# Editing a minibinder against a Spirochaetia glyoxalase

The target is a glyoxalase from Spirochaetia, possibly a single domain of it.

Target sequence: MTHSVWFEIPVLDLEQAKLFYEYVLQEELSLHELGPLRMAWFPMEEGKPGSTGTLVQAQTYEPSYSGTLVYLAVKDIDSALKRVEEKGGKILNNKTAIGEHGFVGHFEDCEGNRIGLHSTS

Starting binder: GKVYIVVVEFEIEFEGKDYTSTVEMALKSEKLAKEFRKELLKIREEVEKLGNLSKRELMNIARKIVMLKRRYKALDQ

Predicted structure:
């Protein structure tokens, strides 16, 4: 059995991107550096399914729509998407039901990455 | 209350360049701070043995450090 254990979102301006995601998600990200690698880690929720990940500012990490699409869990997609617009991102798809598996939405972050959102209500 | 500050310096070699990175964390429990420091020093020894890190190795070490910090912060509740 396999499942996702880690994700990375490339950014060019880590401090700006950290503030964007903290506002959109209403969560605090933690800054870490090791050598040339600069990161802002998303919080980890023990006992919940899924993985955690980080924003990464390093050589060869470039924002785009072309990579793997990650979905971030939120309680309220509409509120999160509103905060995306307020902080300089773009709503790509408004909240959409996907049957018994809940709801999704999509946005472009402040760096130009395409990001998904998932909620159960 | 009293807090215990753990500070460990890492020397990183990557693509022929040297970096100094400081890892630090404050904990309320002295026992947990000593354990955290001990585990962090083991990771530092791993870095020293690897020498010039590949990109994959650098990210793997970073993950180990952050996960260790999160584990001890959670235990320190």
């Amino acid at each position: 059995m396999t499942h996702s254990v880690w994700f990375e979102i490339p950014v060019l301006d880590l401090e700006q991107a950290k503030l964007f995601y903290e506002y959109v998600l209403q969560e605090e990200l933690s800054l870490h550096e090791l050598g040339p690698l600069r990161m802002a880690w998303f919080p980890m929720e023990e006992g919940k399914p899924g993985s955690t990940g980080t924003l990464v500012q390093a050589q060869t990490y470039e924002p785009s729509y072309s990579g793997t699409l990650v979905y971030l869990a939120v309680k309220d997609i509409d509120s999160a998407l509103k905060r995306v617009e307020e902080k300089g991102g773009k709503i790509l798809n408004n909240k959409t039901a996907i049957g018994e598996h809940g709801f999704v939405g999509h946005f472009e972050d402040c760096e130009g990455n395409r990001i998904g959102l998932h909620s159960t209500s | 209350g009293k807090v215990y500050i753990v500070v460990v310096e890492f020397e990183i070699e990557f693509e022929g360049k040297d970096y100094t990175s400081t890892v630090e964390m404050a904990l309320k429990s002295e026992k947990l701070a000593k354990e955290f420091r001990k585990e962090l020093l083991k990771i530092r020894e791993e870095v020293e043995k690897l020498g010039n890190l590949s990109k994959r190795e650098l990210m793997n070490i970073a993950r180990k450090i952050v996960m260790l910090k999160r584990r001890y912060k959670a235990l320190d509740q």

Every structure and binding outcome here is a computational prediction, and none comes from an assay.

## E15K/K69F/R70I

The binder's loop residue E15 grazes target Q59. On helix 2, K69 rests against target H32, while R70 lies on target W41 and M44 and hydrogen-bonds to the F42 backbone.

Predicted affinity declines from that of the parent sequence, the best design so far. The mutant cannot be placed reliably on the target, so no contacts explain the decline. We drop all three edits.

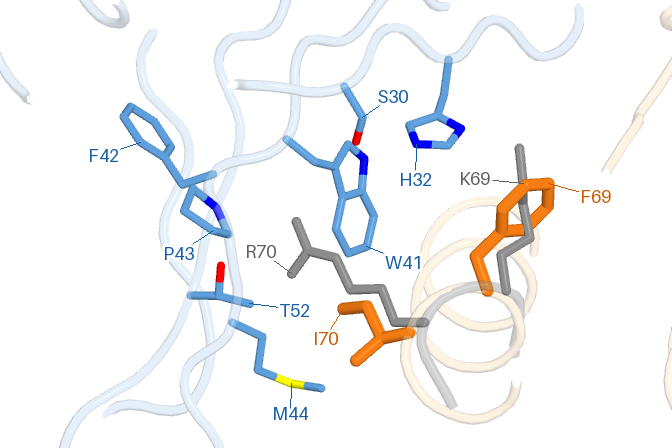
R70I and K69F overlaid on the parent's pose, with old side chains gray, new ones orange, and target residues, including H32, W41 and M44, blue. Only one of the repeated predictions is pictured each time, with dashes for its possible hydrogen bonds; some don't hold up in repeat predictions, and the text doesn't count them.

## I12Q/R70M

Binder I12, on strand 1, touches target L34 and G35. R70, the partner of target W41, F42 and M44, now becomes methionine.

Think of this pair as a large downgrade to predicted binding. No dependable pose emerges, and neither edit is kept. Polar glutamine may suit target L34 poorly, though R70M could also be responsible.

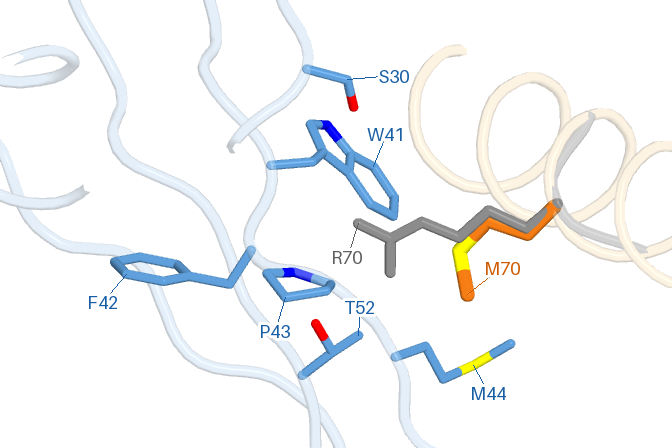
R70M overlaid on the parent's pose, near target W41, F42 and M44.

## Y19H/K55Y

On the binder's strand 2, Y19 covers target G35 and P36. On helix 2, K55 hydrogen-bonds to target T60.

Carrying Y19H/K55Y, the binder is expected to attach less firmly, so the parent sequence stands. The mutant's placement is uncertain. Histidine might cover the proline less well than tyrosine, but the two edits cannot be separated.

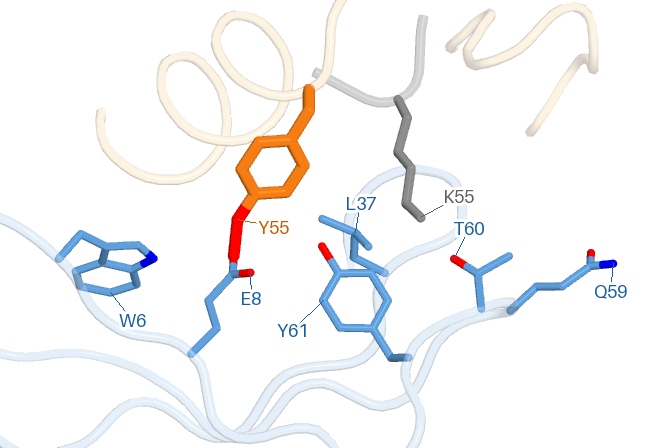
K55Y with target residues including Q59, T60 and Y61.

## F10Y/L58V

Binder F10, on strand 1, only brushes target L34. L58, on helix 2, nestles among target L34, P36 and L37.

Applied to the parent sequence, F10Y/L58V disfavors modelled binding and is discarded. Without a trustworthy pose, we can only suggest that valine is too short for this hydrophobic patch, or that the new hydroxyl is poorly accommodated.

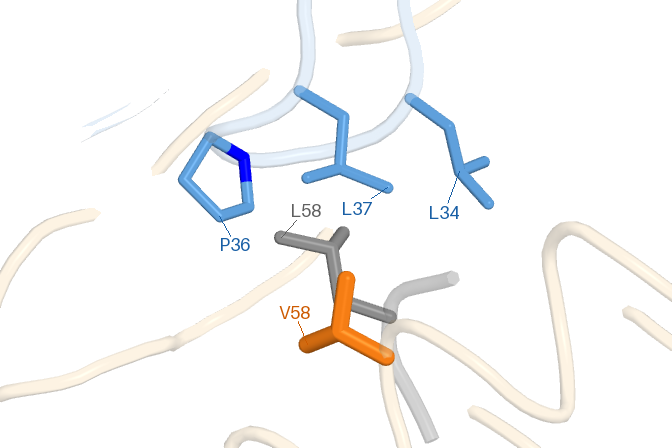
L58V beside target L34, P36 and L37.

## F14K/R63F/I65M

F14, on the binder's strand 1, meets target P36. On helix 2, R63 lies against target W6 and W41 and forms a salt bridge with E8, while binder I65 touches target L34.

The short version: binding is predicted to worsen, and the edits are dropped. The bound arrangement is unresolved. Adding charge beside a proline and removing it beside a glutamate are both plausible costs.

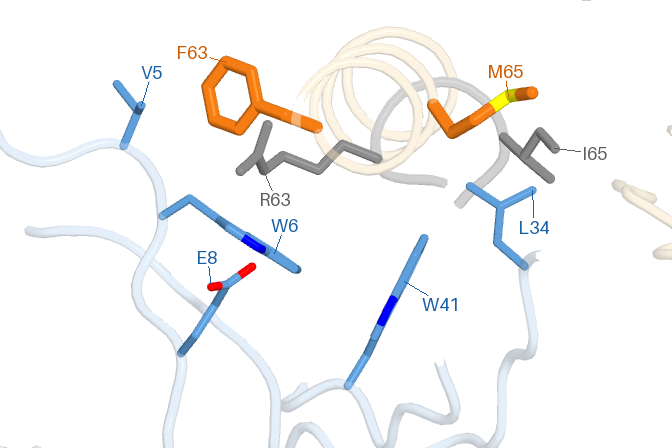
R63F and I65M with target W6, E8, L34 and W41.

## V3E/R63K

Binder V3 sits in a loop and makes no lasting target contact. R63, which engages target W6, W41 and E8, becomes a shorter cation.

Computed affinity improves, and this mutant becomes the parent sequence. K63 keeps both tryptophan contacts but lacks the salt bridge, and E3 finds no steady partner. These contacts do not explain the gain, though they suggest that this salt bridge is dispensable.

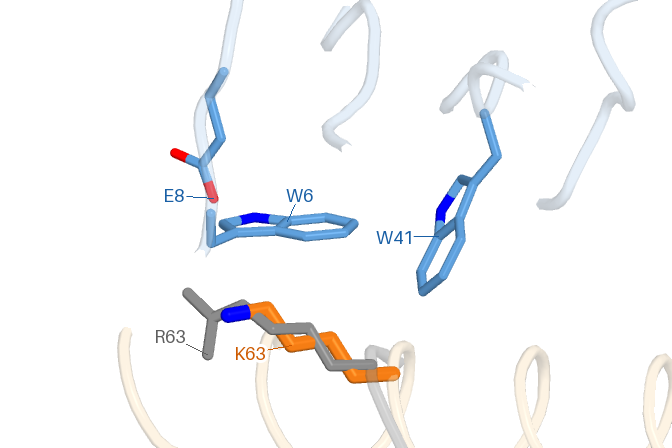
R63K beside target W6, E8 and W41.

## R70H

In the new parent sequence, binder R70 touches target W41 and hydrogen-bonds to the F42 backbone.

Think of R70H as a predicted upgrade to binding, and one we carry forward. H70 gives up both contacts and settles against target M44. A compact ring may fit that methionine well. Hydrophobicity alone is a doubtful explanation, since isoleucine and methionine here appear in poorer mutants, albeit alongside other edits.

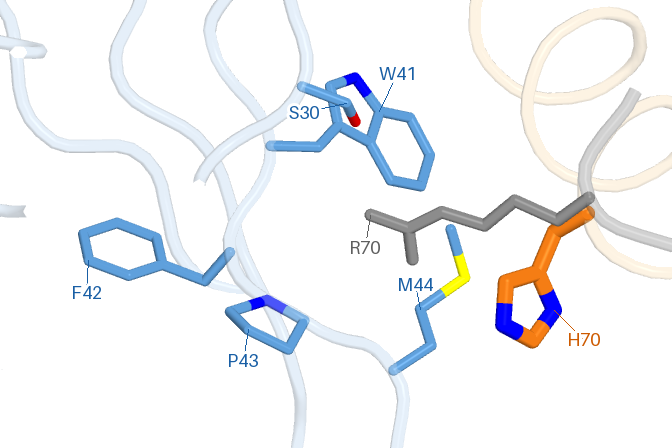
R70H near target W41, F42 and M44.

## Y19I

This edit replaces the binder ring that covers target G35 and P36 with a branched aliphatic side chain.

With Y19I, the binder is predicted to hold less firmly, so tyrosine stays. I19 still reaches both target residues. The likely difference is shape: a flat ring can lie along a glycine and proline in a way that isoleucine cannot.

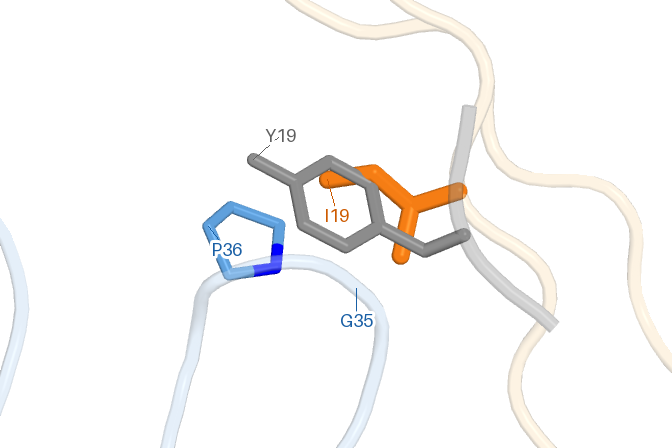
Y19I beside target G35 and P36.

## I12Q/K63S/K69N

Three binder positions become neutral and polar: I12 against target L34 and G35, K63 against target W6 and W41, and K69 against target H32.

Applied to the parent sequence, these edits strongly disfavor predicted binding and are rejected. No reliable pose is found. Both mutants containing I12Q fare very poorly, which casts suspicion on it without isolating it. Serine is also probably too short to span the tryptophans.

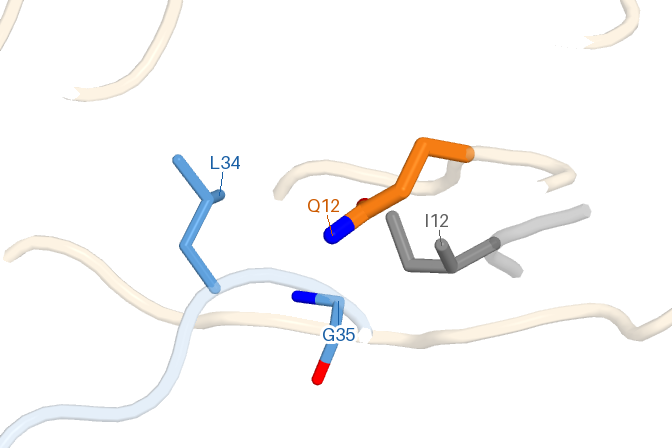
I12Q beside target L34 and G35.

## Y19F/K63M

Binder Y19, over target G35 and P36, loses its hydroxyl. K63, against target W6 and W41, loses its charge.

In short, the prediction is worse binding, and we keep neither edit. F19 retains its partners, but M63 touches only W6. Elsewhere, binder F10 gains contact with target L34, and binder K55 loses its hydrogen bond to target T60. A cation may suit the tryptophan rings better than methionine does, although the missing hydroxyl could matter too.

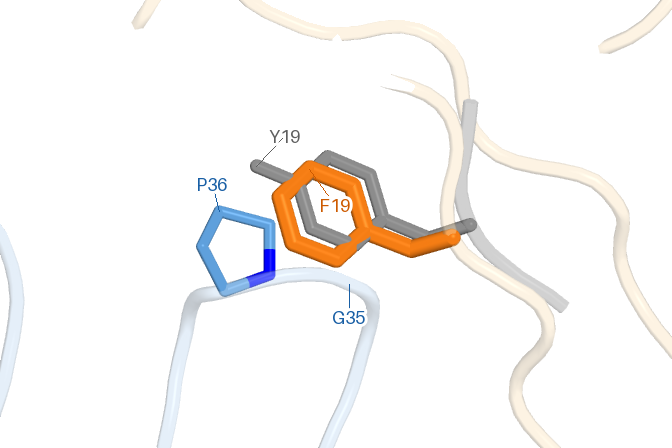
Y19F beside target G35 and P36.

## F14V/K55F

Binder F14 rests on target P36. In the parent sequence, K55 hydrogen-bonds to target T60 and the Q59 backbone, and leans on Y61.

Predicted affinity rises, and both edits join the parent sequence. V14 still meets P36, while F55 trades the lysine's interactions for packing against target P36, A58 and Q59. Binder I12 loses touch with target G35. Nonpolar packing may outweigh exposed hydrogen bonds here, but neither edit can take sole credit.

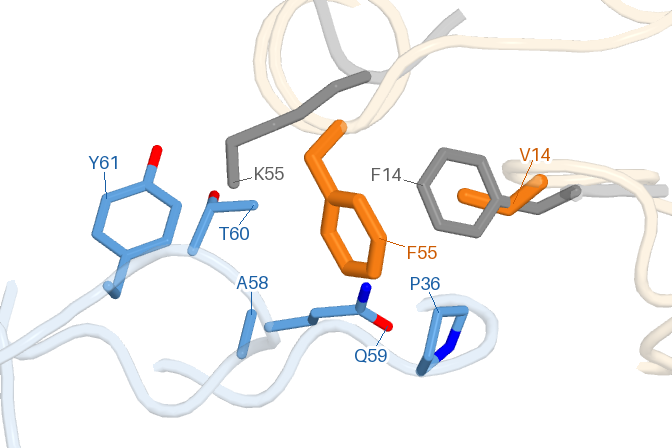
K55F and F14V with target P36, A58, Q59, T60 and Y61.

## S21R/K69R

On the binder's strand 2, S21 sits against target L34 and hydrogen-bonds to the G35 backbone. Binder K69 now only skims target H32.

Think of these arginines as a major downgrade to expected binding; both are discarded. The mutant has no well-defined pose. Arginine probably cannot fit where serine approaches the target backbone, though K69R may contribute.

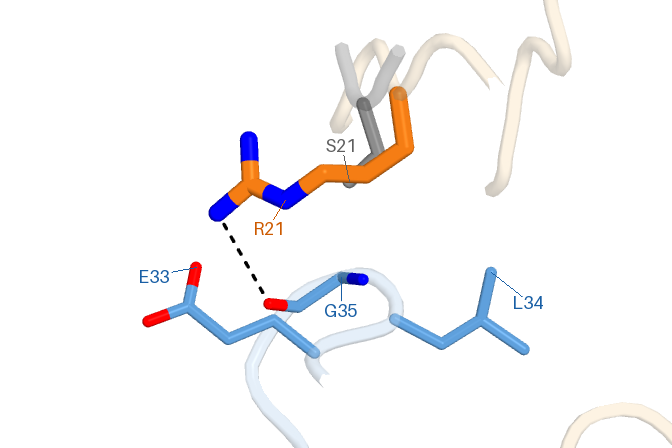
S21R near target E33, L34 and G35.

## V7S/K17E

Neither V7, on the binder's strand 1, nor K17, on strand 2, has a persistent target partner.

Carrying V7S/K17E, the binder is predicted to attach about as firmly as before, and the parent sequence is retained. The new side chains likewise make no steady contact, which probably explains the indifference.

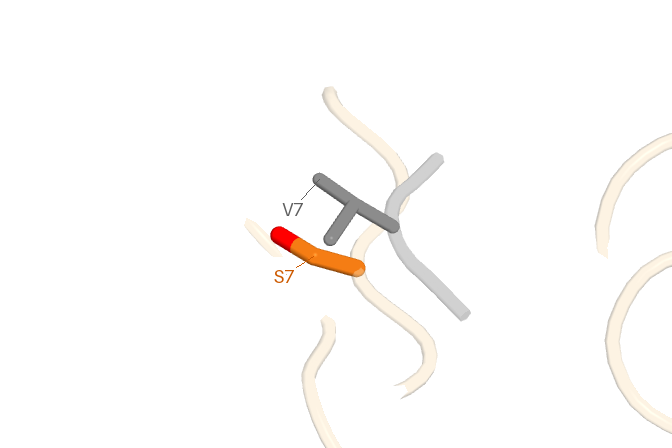
V7S, with no target residue close enough to be drawn.

## V7E/V23I/K63R

The binder's strand residues V7 and V23 lack steady target contacts. K63, on target W6 and W41, returns to arginine.

Together these edits favor modelled binding, and all are carried forward. R63 touches the same tryptophans, I23 just reaches target E33 and L34, and E7 has no stable partner. The contacts offer no clear cause. Since swaps in both directions at position 63 accompany gains, we cannot rank arginine against lysine.

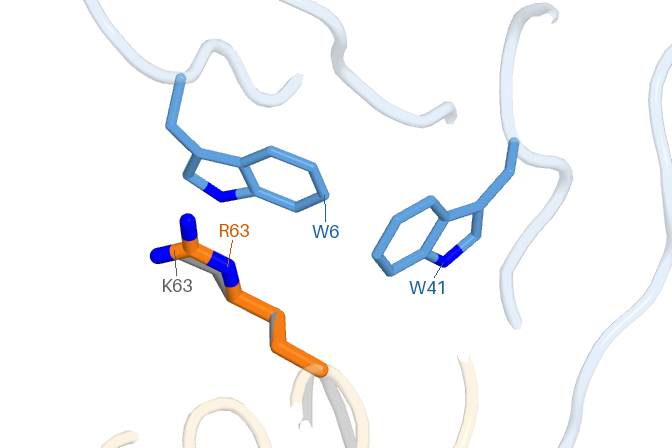
K63R beside target W6 and W41.

## F55M/I61Q/A62L

All three sites lie on the binder's helix 2. F55 contacts target P36, A58 and Q59; I61 contacts target L34; and A62 tucks against target L34 and M39.

The short version: far worse predicted binding, so the mutant is set aside. M55 keeps only A58, Q61 hardly reaches L34, and L62 spreads across target H32, E33, L34, L37 and M39. Binder I65 loses target L34, while binder F10 and I12 pick up target L34 and G35, respectively. Leucine may wedge the helix out of position, and glutamine may weaken the hydrophobic cover. More contacts need not mean a better fit.

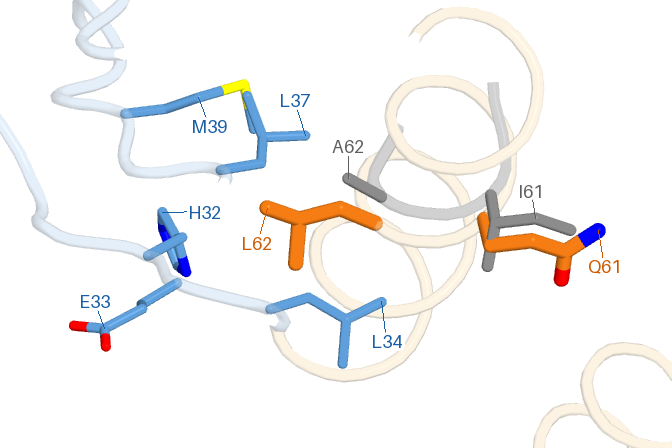
A62L and I61Q with target H32, E33, L34, L37 and M39.

## F55M

Now the binder phenylalanine against target P36, A58 and Q59 is changed alone.

Computed affinity shows no real departure from the parent sequence, which keeps F55. M55 touches only A58, so the ring appears optional. This points to I61Q, A62L or both as the source of the preceding loss.

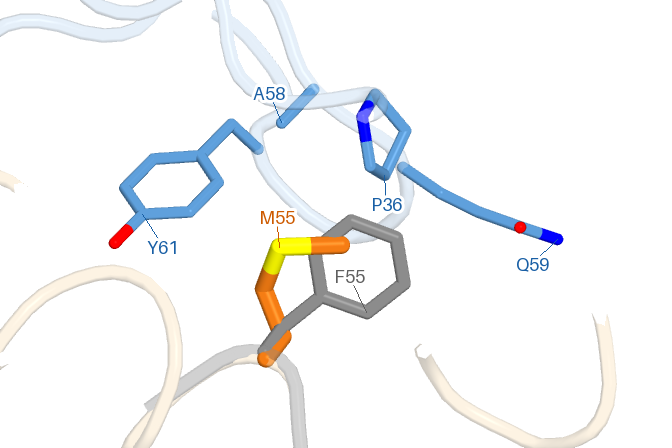
F55M near target P36, A58, Q59 and Y61.

## The resulting design

The best design is the V7E/V23I/K63R mutant. Relative to the start it carries V3E/V7E/F14V/V23I/K55F/R70H, with position 63 back at arginine. Its interface is confidently modelled, and its predicted binding is far better than the starting binder's.

Final sequence: GKEYIVEVEFEIEVEGKDYTSTIEMALKSEKLAKEFRKELLKIREEVEKLGNLSFRELMNIARKIVMLKHRYKALDQ

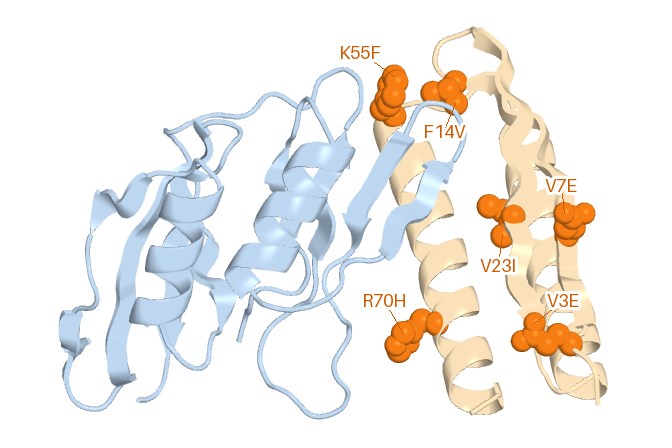
The whole final complex, with the target pale blue, the binder pale orange, and side chains that differ from the start as orange spheres.

## What this target wants from a binder

The predictions favor a hydrophobic enclosure around target L34, built from binder I12, L58, I61, A62 and I65. Binder M59 extends this surface over target L37, M39 and V56. Close approaches appear to need small side chains: alanine at binder position 62, and serine at 21 for its hydrogen bond to the target G35 backbone.

Around target P36, tyrosine is the favored residue at binder position 19. Valine serves at 14, and phenylalanine or methionine at 55.

Target W6 and W41 appear to prefer a long cation, arginine or lysine, at binder position 63. Binder V66 and M67 add packing on W41, and histidine is favored over arginine at 70, beside target M44. In the final model, target E8 takes its salt bridge from binder R56, a position never edited.

The predictions argue against glutamine at binder positions 12 and 61, bulk at 21 and 62, and loss of charge at 63. Each of these warnings is an inference from mutants carrying several edits.